# Reading a nanobody interface on a DUF2262 protein

The target, a DUF2262 domain-containing protein from Paenibacillus: MNNVEIQDEFWGMIVKDRDIDLYTCRKLLKGEEIEVAFMPDEDDLHEVIEYAKEIFSHLEENDMAFREYAADEVLNHCREYIVEGAVITKEELANRMWIESFSVGSGKSFDLSYNDDGICGNHIIMVFVDEQGEPCGVDIAG

The starting nanobody (VHH): QVQLQESGGGLVQPGGSLRLSCAASGTFYRSKYLGWYRQAPGKERELVASINMYGRTKYAESVEGRFTISRDNVKNTLYLQMNSLKPEDTAMYYCRDFSRDSWGQGTQVTVSS

Computed backbone of the complex, before any changes:
Amino acid sequence: MNNVEIQDEFWGMIVKDRDIDLYTCRKLLKGEEIEVAFMPDEDDLHEVIEYAKEIFSHLEENDMAFREYAADEVLNHCREYIVEGAVITKEELANRMWIESFSVGSGKSFDLSYNDDGICGNHIIMVFVDEQGEPCGVDIAG
Amino acid sequence: QVQLQESGGGLVQPGGSLRLSCAASGTFYRSKYLGWYRQAPGKERELVASINMYGRTKYAESVEGRFTISRDNVKNTLYLQMNSLKPEDTAMYYCRDFSRDSWGQGTQVTVSS
């Protein structure tokens, strides 16, 4: 049983899961390959794909606001995940984060997943963003 | 990596309830999509319920209104609450992490008088 492959002018090869509305591709962002997921649910896939382009464009320009939000949340609420001897300041943590993947859901909700240079060990920092484009939560993966 | 383990299956009378659990190791909540499948003897495996990372759920028509999927990111656990069980719900139930294409080993649910 095979997934469906879709060719997109901007995103390249998009793979749809056979059973659920999960679409994935890989894309170069600032020289690094990242995974992008589209979960249109009841929304038009094309609307989700187009919105993802807007997100990608913002990430190409500057994602520091998201990294600073995440760093602040980690330092204030998740310090137990920070390895001994690691970064102390919000600015230092934010500067050592880089995006690994992002996904776009229905209703313009999206999330960003950040590698943090081992500051939180084997964990990934996830930032959830609401339909107004405002960060609305952080979670530590792992 | 993620390793998945189902539990909570068993023998139950028609009309009864069971709650299945799927425990995961590793980065469970990074998964964009999780789901429960079932496979009855002689039938193809079918998707029963799914939940994405935003909490959106979907159900097979045969279980809608009776089954509820949920996830607990703190406990790194996926659940399937099964109410008003019928003999046709008898099957091996599997959890799946769609992001990692990972499956559990299954837990048997048998609905019989």
């Amino acid at each position: 049983m095979n997934n469906v492959e879709i060719q997109d002018e901007f995103w390249g090869m998009i793979v749809k899961d056979r059973d659920i509305d999960l679409y994935t591709c890989r894309k170069l962002l600032k020289g690094e390959e990242i995974e992008v997921a589209f979960m249109p649910d009841e929304d038009d896939l094309h609307e989700v794909i187009e919105y993802a382009k807007e997100i990608f464009s913002h990430l190409e320009e500057n994602d520091m606001a998201f990294r600073e939000y995440a760093a602040d949340e980690v330092l204030n609420h998740c310090r137990e995940y920070i390895v001994e001897g690691a970064v102390i300041t919000k600015e230092e943590l934010a500067n050592r984060m880089w995006i690994e993947s992002f996904s776009v859901g229905s209703g313009k909700s999206f999330d960003l997943s950040y590698n943090d240079d081992g500051i939180c060990g084997n964990h990934i920092i996830m930032v959830f963003v609401d339909e107004q484009g405002e960060p609305c939560g952080v979670d530590i993966a792992g | 990596q993620v390793q998945l383990q189902e539990s909570g299956g068993g023998l139950v009378q028609p009309g009864g309830s069971l709650r299945l659990s799927c425990a995961a190791s590793g980065t469970f909540y990074r998964s964009k999509y999780l789901g429960w499948y079932r496979q009855a003897p002689g039938k193809e495996r079918e998707l029963v319920a799914s939940i994405n990372m935003y909490g959106r759920t979907k159900y097979a028509e045969s279980v809608e209104g009776r089954f509820t999927i949920s996830r607990d990111n703190v406990k790194n656990t996926l659940y399937l609450q099964m109410n008003s069980l019928k003999p046709e719900d008898t099957a091996m139930y599997y959890c799946r992490d769609f992001s990692r294409d990972s499956w559990g080993q299954g837990t048997q649910v048998t609905v019989s008088s």

Residues are numbered sequentially along each chain, not by an antibody scheme. The site spans a sheet, including target Ala37, Ser103, Asp111, Met126 and Phe128, and nearby loops carrying Asp17, Asp19, Ile20, Met39 and Asp41. All three of the binder's CDR loops reach it, along with some framework.

Every structure and binding effect here is predicted by computation, and none is measured. Each variant is made from, and compared with, the incumbent, the best design so far.

## p.Tyr29Leu/p.Tyr54Arg/p.Gly55Leu

Consider these three mutations. Do they raise, lower or preserve binding?

Prediction: They preserve it, and the starting design stays.

In CDR1, Leu29 gives up the tyrosine's hydrogen bonding to the backbone of target Ile140 and Ala141. In CDR2, Arg54 leaves target Met39 and Gly105, turns a hydrogen bond with Asp111 into a salt bridge, and reaches Phe128 and the Phe110 backbone. Leu55 finds no steady partner. Gains and losses may cancel.

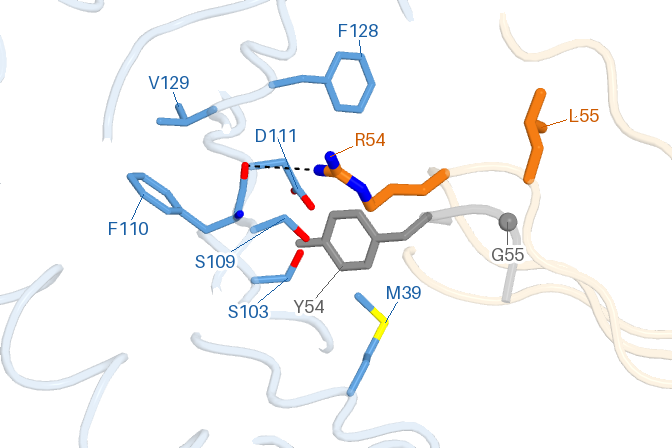
Binder p.Tyr54Arg/p.Gly55Leu near target Met39, Phe110, Asp111 and Phe128, with old side chains gray, new ones orange and target residues blue. The close-ups each come from a single predicted structure, whose polar contacts are dashed; the text counts only contacts that most of the models share.

## p.Arg30Tyr/p.Arg56Met/p.Arg96Leu

Suppose we could order this variant. Does it bind better or worse than the incumbent?

Prediction: Far worse, so it is dropped.

The binder loses three arginines that paired with target acids: Arg30 with Glu100, Arg56 with Asp41 and Glu42, and Arg96 with Asp17 and Asp19. No reliable placement emerges. Removing so much positive charge plausibly suits this acidic surface poorly, but no single mutation can be blamed.

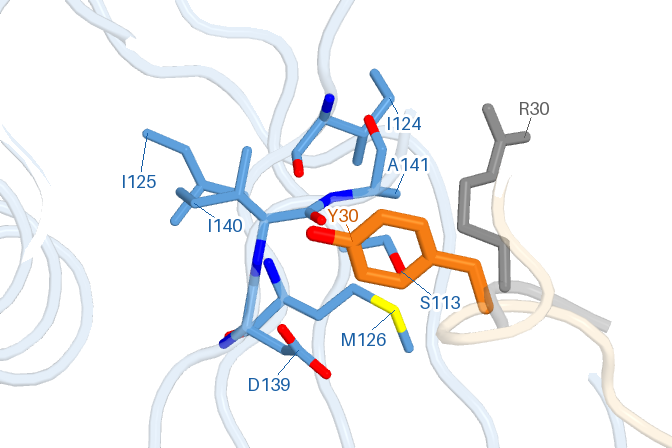
Binder p.Arg30Tyr, laid onto the earlier design's pose, near target Ile124, Met126 and Ala141.

## p.Tyr29Phe

Is removing this hydroxyl an upgrade?

Prediction: No, more of a sidegrade, and the incumbent stays.

Binder Phe29 loses the tyrosine's contacts with target Ile140 and Ala141 and only grazes Gly142. The hydroxyl's hydrogen bonding therefore seems dispensable.

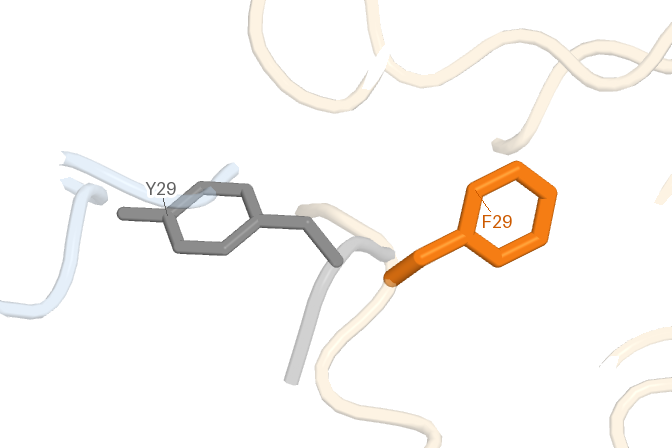
Binder p.Tyr29Phe, with the old binder laid onto the new pose and no target residue close enough to draw.

## p.Lys32Gln/p.Tyr33Met/p.Arg56Tyr

Up, down or flat: where does binding go after these mutations?

Prediction: Down, and the variant is set aside.

In CDR1, Gln32 lacks the lysine's salt bridge to target Asp111, and Met33 touches only Ile20 where the tyrosine also covered Leu22 and Met39. Binder Tyr56 abandons target Asp41 and Glu42. The pose shifts, and binder Met53 and Tyr54 lose target Met39. Lost packing and lost charge could both contribute.

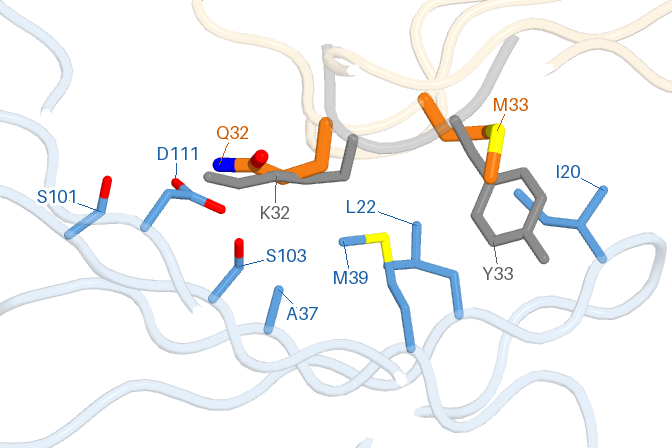
Binder p.Lys32Gln/p.Tyr33Met near target Ile20, Leu22, Met39 and Asp111.

## p.Tyr29Ala

What is this mutation likely to do to binding?

Prediction: Likely nothing, so the incumbent stands.

Binder Ala29 still touches target Ala141 but loses Ile140 and the hydrogen bonding. In this setting, even the tyrosine's ring appears to add little.

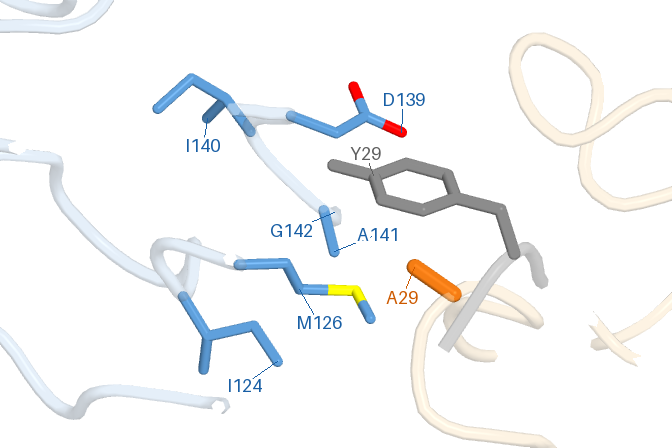
Binder p.Tyr29Ala near target Ile140, Ala141 and Gly142.

## p.Tyr29Trp/p.Arg30Tyr/p.Tyr54Trp/p.Phe98Leu

Could these mutations cost the binder some of its grip?

Prediction: Yes, the grip loosens greatly, and none is kept.

Large rings replace binder residues that met target Ile140, Glu100 and Asp111, while CDR3 loses the ring lying against target Asp17 and Ile20. No dependable pose forms, so new contacts cannot be read. Both collapses so far include p.Arg30Tyr, which makes it a suspect without isolating it.

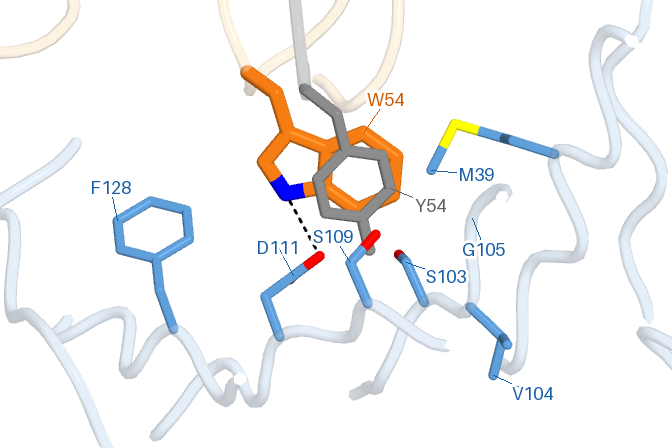
Binder p.Tyr54Trp near target Met39, Asp111 and Phe128.

## p.Arg56Lys

Consider this CDR2 mutation. Does it raise, lower or preserve binding?

Prediction: It preserves it, and the incumbent is unchanged.

Binder Lys56 keeps the salt bridge to target Asp41 and lets go of Glu42. Either positive side chain seems adequate here.

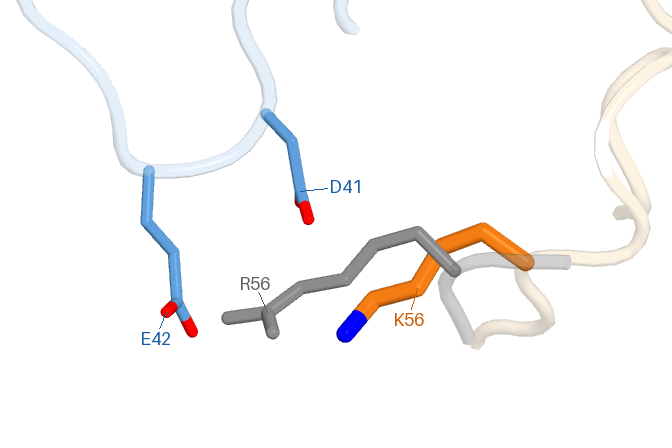
Binder p.Arg56Lys near target Asp41 and Glu42.

## p.Tyr33Phe/p.Lys58Arg/p.Arg96Tyr

If we order this variant, do we get a better or worse binder?

Prediction: Worse; binding drops, and we keep the incumbent.

Binder Phe33 still covers target Ile20, Leu22 and Met39. Binder Arg58 holds target Asp41 but loses Asp21, a pairing that also vanishes in some neutral variants. In CDR3, Tyr96 forfeits the salt bridges to target Asp17 and Asp19 and gains nothing, making it the likeliest cause.

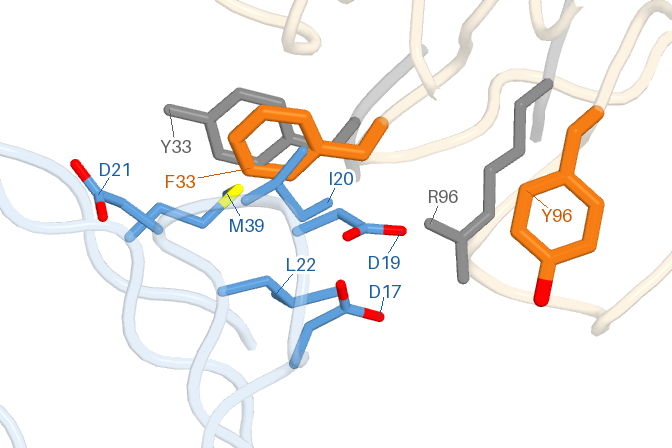
Binder p.Tyr33Phe/p.Arg96Tyr near target Asp17, Asp19, Ile20, Leu22 and Met39.

## p.Gly26Ser

Is this CDR1 mutation an upgrade?

Prediction: No, a sidegrade, and it is not retained.

Binder Gly26 only brushed target Gly142, and the serine makes no lasting contact. A new hydrogen bond from binder Lys32 to target Ser103 brings no evident benefit.

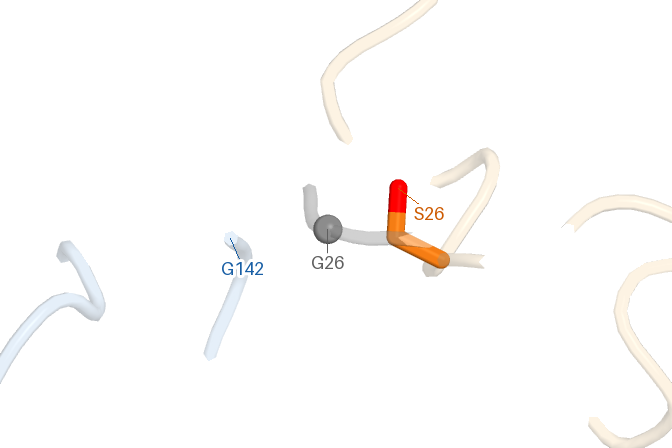
Binder p.Gly26Ser near target Gly142.

## p.Tyr29Leu/p.Lys32Phe/p.Tyr54Arg

Does binding go up, go down or stay flat with this trio?

Prediction: Up, and this variant becomes the incumbent.

Binder Phe32 trades the lysine's salt bridge to target Asp111 for a seat on the sheet, across Glu35, Ala37, Ser101 and Ser103, where small side chains can leave room for a ring. Binder Arg54 now pairs with target Asp111, lies against Phe128 and hydrogen bonds to the backbone of Phe110 and Val129. Binder Leu29 just skims target Ala141.

Leu29 and Arg54 were neutral earlier alongside p.Gly55Leu. That points toward Phe32, perhaps helped by Arg54 taking over the charge pairing, though Phe32 is not tested alone.

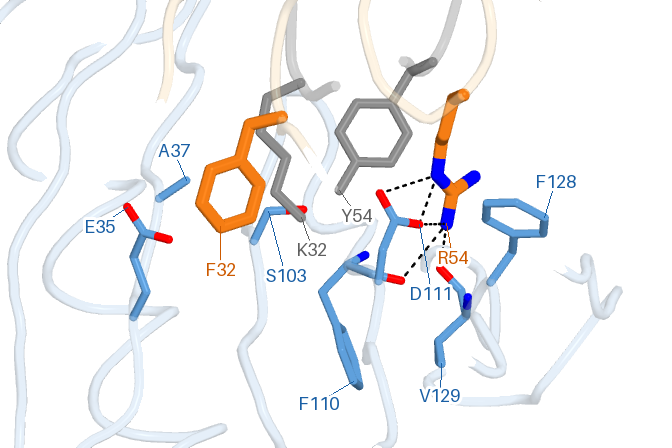
Binder p.Lys32Phe/p.Tyr54Arg near target Glu35, Ala37, Ser103, Asp111 and Phe128.

## p.Phe28Ile/p.Arg56Lys/p.Thr57Ala/p.Ser99Thr

What are these mutations likely to do to binding?

Prediction: Likely enhance it, and all four are carried forward.

In CDR1, Ile28 settles against target Asn122 and Gly142, whereas the phenylalanine had no stable contact. Binder Lys56 keeps target Asp41, binder Ala57 remains out of contact, and binder Thr99 only grazes target Leu22 and Glu35. The better fit of the compact, branched Ile28 is a plausible explanation, but the gain belongs to the set.

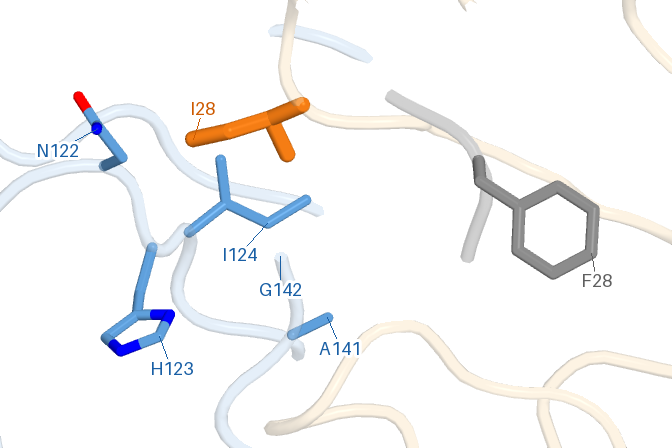
Binder p.Phe28Ile, with the old binder laid onto the new pose, near target Asn122, Ile124 and Gly142.

## p.Gly55Leu

Could this mutation cost the binder some grip?

Prediction: No, the grip stays as before, and Gly55 remains.

Neither residue engages the target steadily. Its neutrality here also suggests that Leu55 was not masking a gain in the first variant, strengthening the case for binder Phe32.

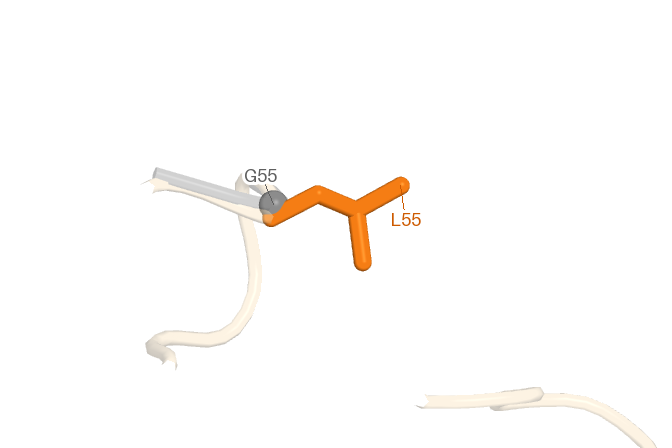
Binder p.Gly55Leu, with no target residue close enough to draw.

## p.Ile28Val/p.Tyr33Lys/p.Arg54Lys/p.Arg96Lys

Consider this set. Does it raise, lower or preserve binding?

Prediction: It lowers it, so the incumbent holds.

Binder Val28 loses target Asn122, and binder Lys33 gains a salt bridge to target Asp21 but loses Leu22. Binder Lys54 stays beside target Asp111 and Phe128, without the salt bridge or backbone hydrogen bonds. Binder Lys96 scarcely reaches target Asp17. Charge alone may not suffice, since arginine's longer, forked end can engage several partners, though the four effects are inseparable.

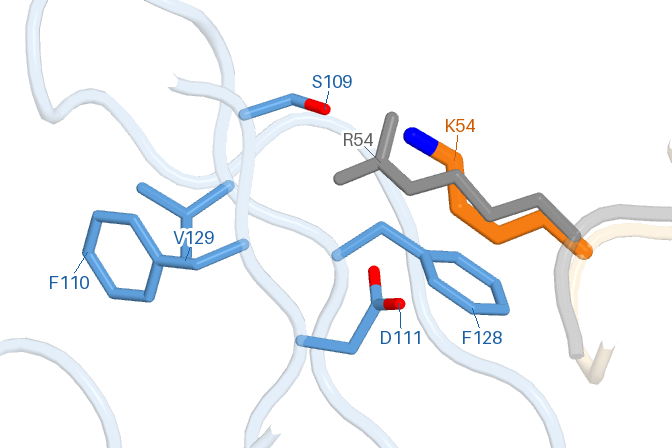
Binder p.Arg54Lys near target Phe110, Asp111, Phe128 and Val129.

## p.Arg96Leu

Before we order this variant, does it bind better or worse?

Prediction: Worse, and Arg96 stays.

Binder Leu96 loses the salt bridges to target Asp17 and Asp19 and forms nothing in their place. This isolates the position: pairing with those acids apparently outweighs any repulsion from nearby target Arg18.

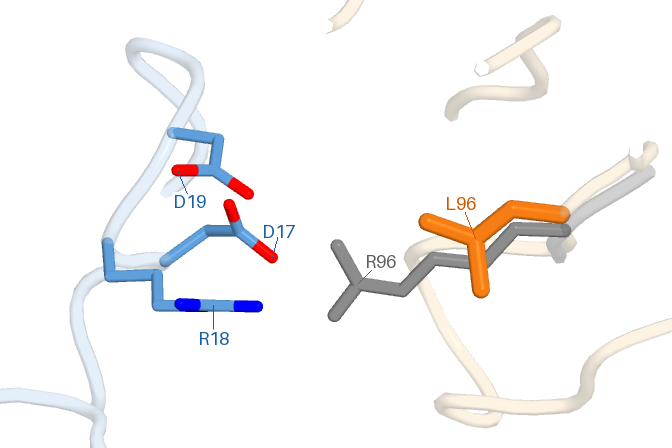
Binder p.Arg96Leu near target Asp17, Arg18 and Asp19.

## p.Phe32Trp/p.Tyr33Phe/p.Lys58Leu/p.Asp101Tyr

Is this combination an upgrade?

Prediction: No, a large downgrade, and it is discarded.

Binder Trp32 spreads farther over the sheet, reaching target Asp111, Ser113 and Met126, while binder Arg54 loses its hydrogen bond to target Phe110, possibly through crowding. Binder Phe33 keeps the tyrosine's contacts. Binder Leu58 and Tyr101 give up salt bridges to target Asp41 and Arg18, respectively. The broader ring evidently fails to offset the polar losses.

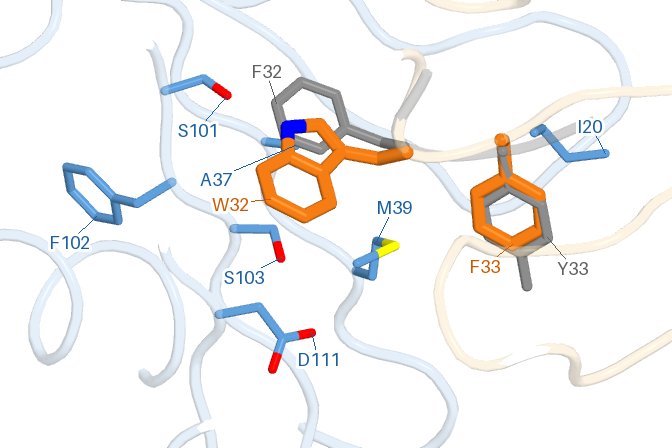
Binder p.Phe32Trp/p.Tyr33Phe near target Ile20, Ala37, Met39, Ser103 and Asp111.

## p.Arg30Pro

Up, down or flat after this CDR1 mutation?

Prediction: Up, and it becomes the incumbent.

Binder Pro30 surrenders the salt bridge to target Glu100 and nestles against nonpolar Ile124, Met126 and Ala141. Neighboring binder Leu29 now meets target Glu35, Glu100 and Ser101. Proline probably suits this patch and may steady the loop. The earlier collapses with Tyr30 could thus reflect its bulk, or the accompanying mutations, more than the missing charge.

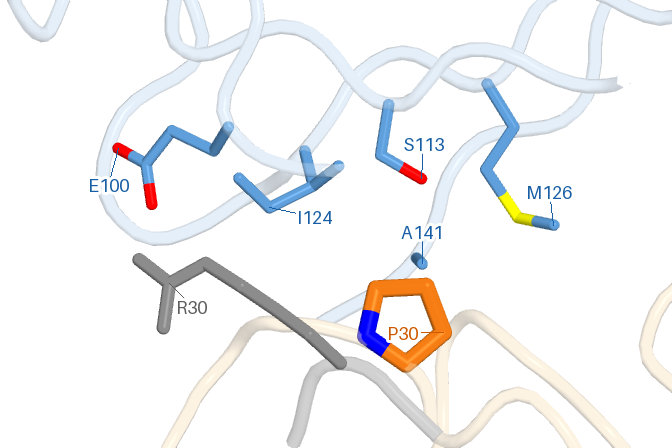
Binder p.Arg30Pro near target Glu100, Ile124, Met126 and Ala141.

## The overall best design

The last incumbent is the best design: QVQLQESGGGLVQPGGSLRLSCAASGTILPSFYLGWYRQAPGKERELVASINMRGKAKYAESVEGRFTISRDNVKNTLYLQMNSLKPEDTAMYYCRDFTRDSWGQGTQVTVSS

It carries p.Phe28Ile/p.Tyr29Leu/p.Arg30Pro/p.Lys32Phe/p.Tyr54Arg/p.Arg56Lys/p.Thr57Ala/p.Ser99Thr. It is predicted to bind far better than the start, with a confidently modelled interface.

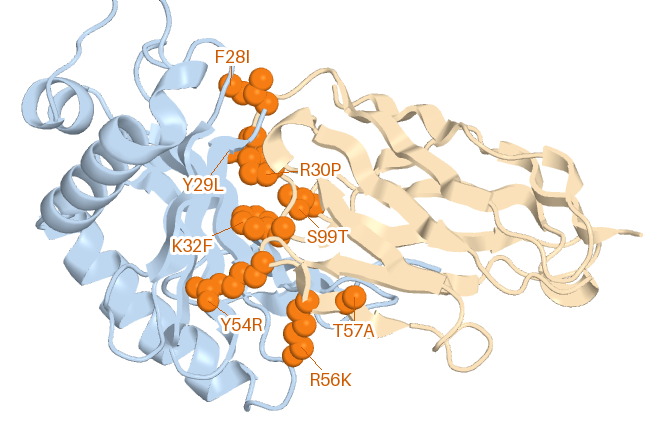
The whole final complex, with the target pale blue, the binder pale orange and side chains that differ from the start as orange spheres.

## What this target wants

The predictions favor nonpolar CDR1 side chains on the target's sheet and its edge: Ile28, Leu29, a compact Pro30 and a ring the size of Phe32. Pro30 has the most direct support. An aromatic at binder position 33 covers target Ile20, Leu22 and Met39.

Around this patch, they favor matched charges. Binder Arg96 against target Asp17 and Asp19 is the clearest case, followed by Arg54 at target Asp111 and positive residues at binder positions 56 and 58 facing target Asp41. Binder Tyr37 and Phe98 support the target's Asp17–Ile20 loop, and framework Asn73 and Val74 meet its C-terminal end, although their individual worth is untested.

The mutations tried at binder positions 26 and 55 offer nothing. The predictions argue against replacing Arg96 and, less firmly because the mutations came in groups, against tyrosine at 30, tryptophan at 32, a nonaromatic residue at 33, or removing several salt bridges at once.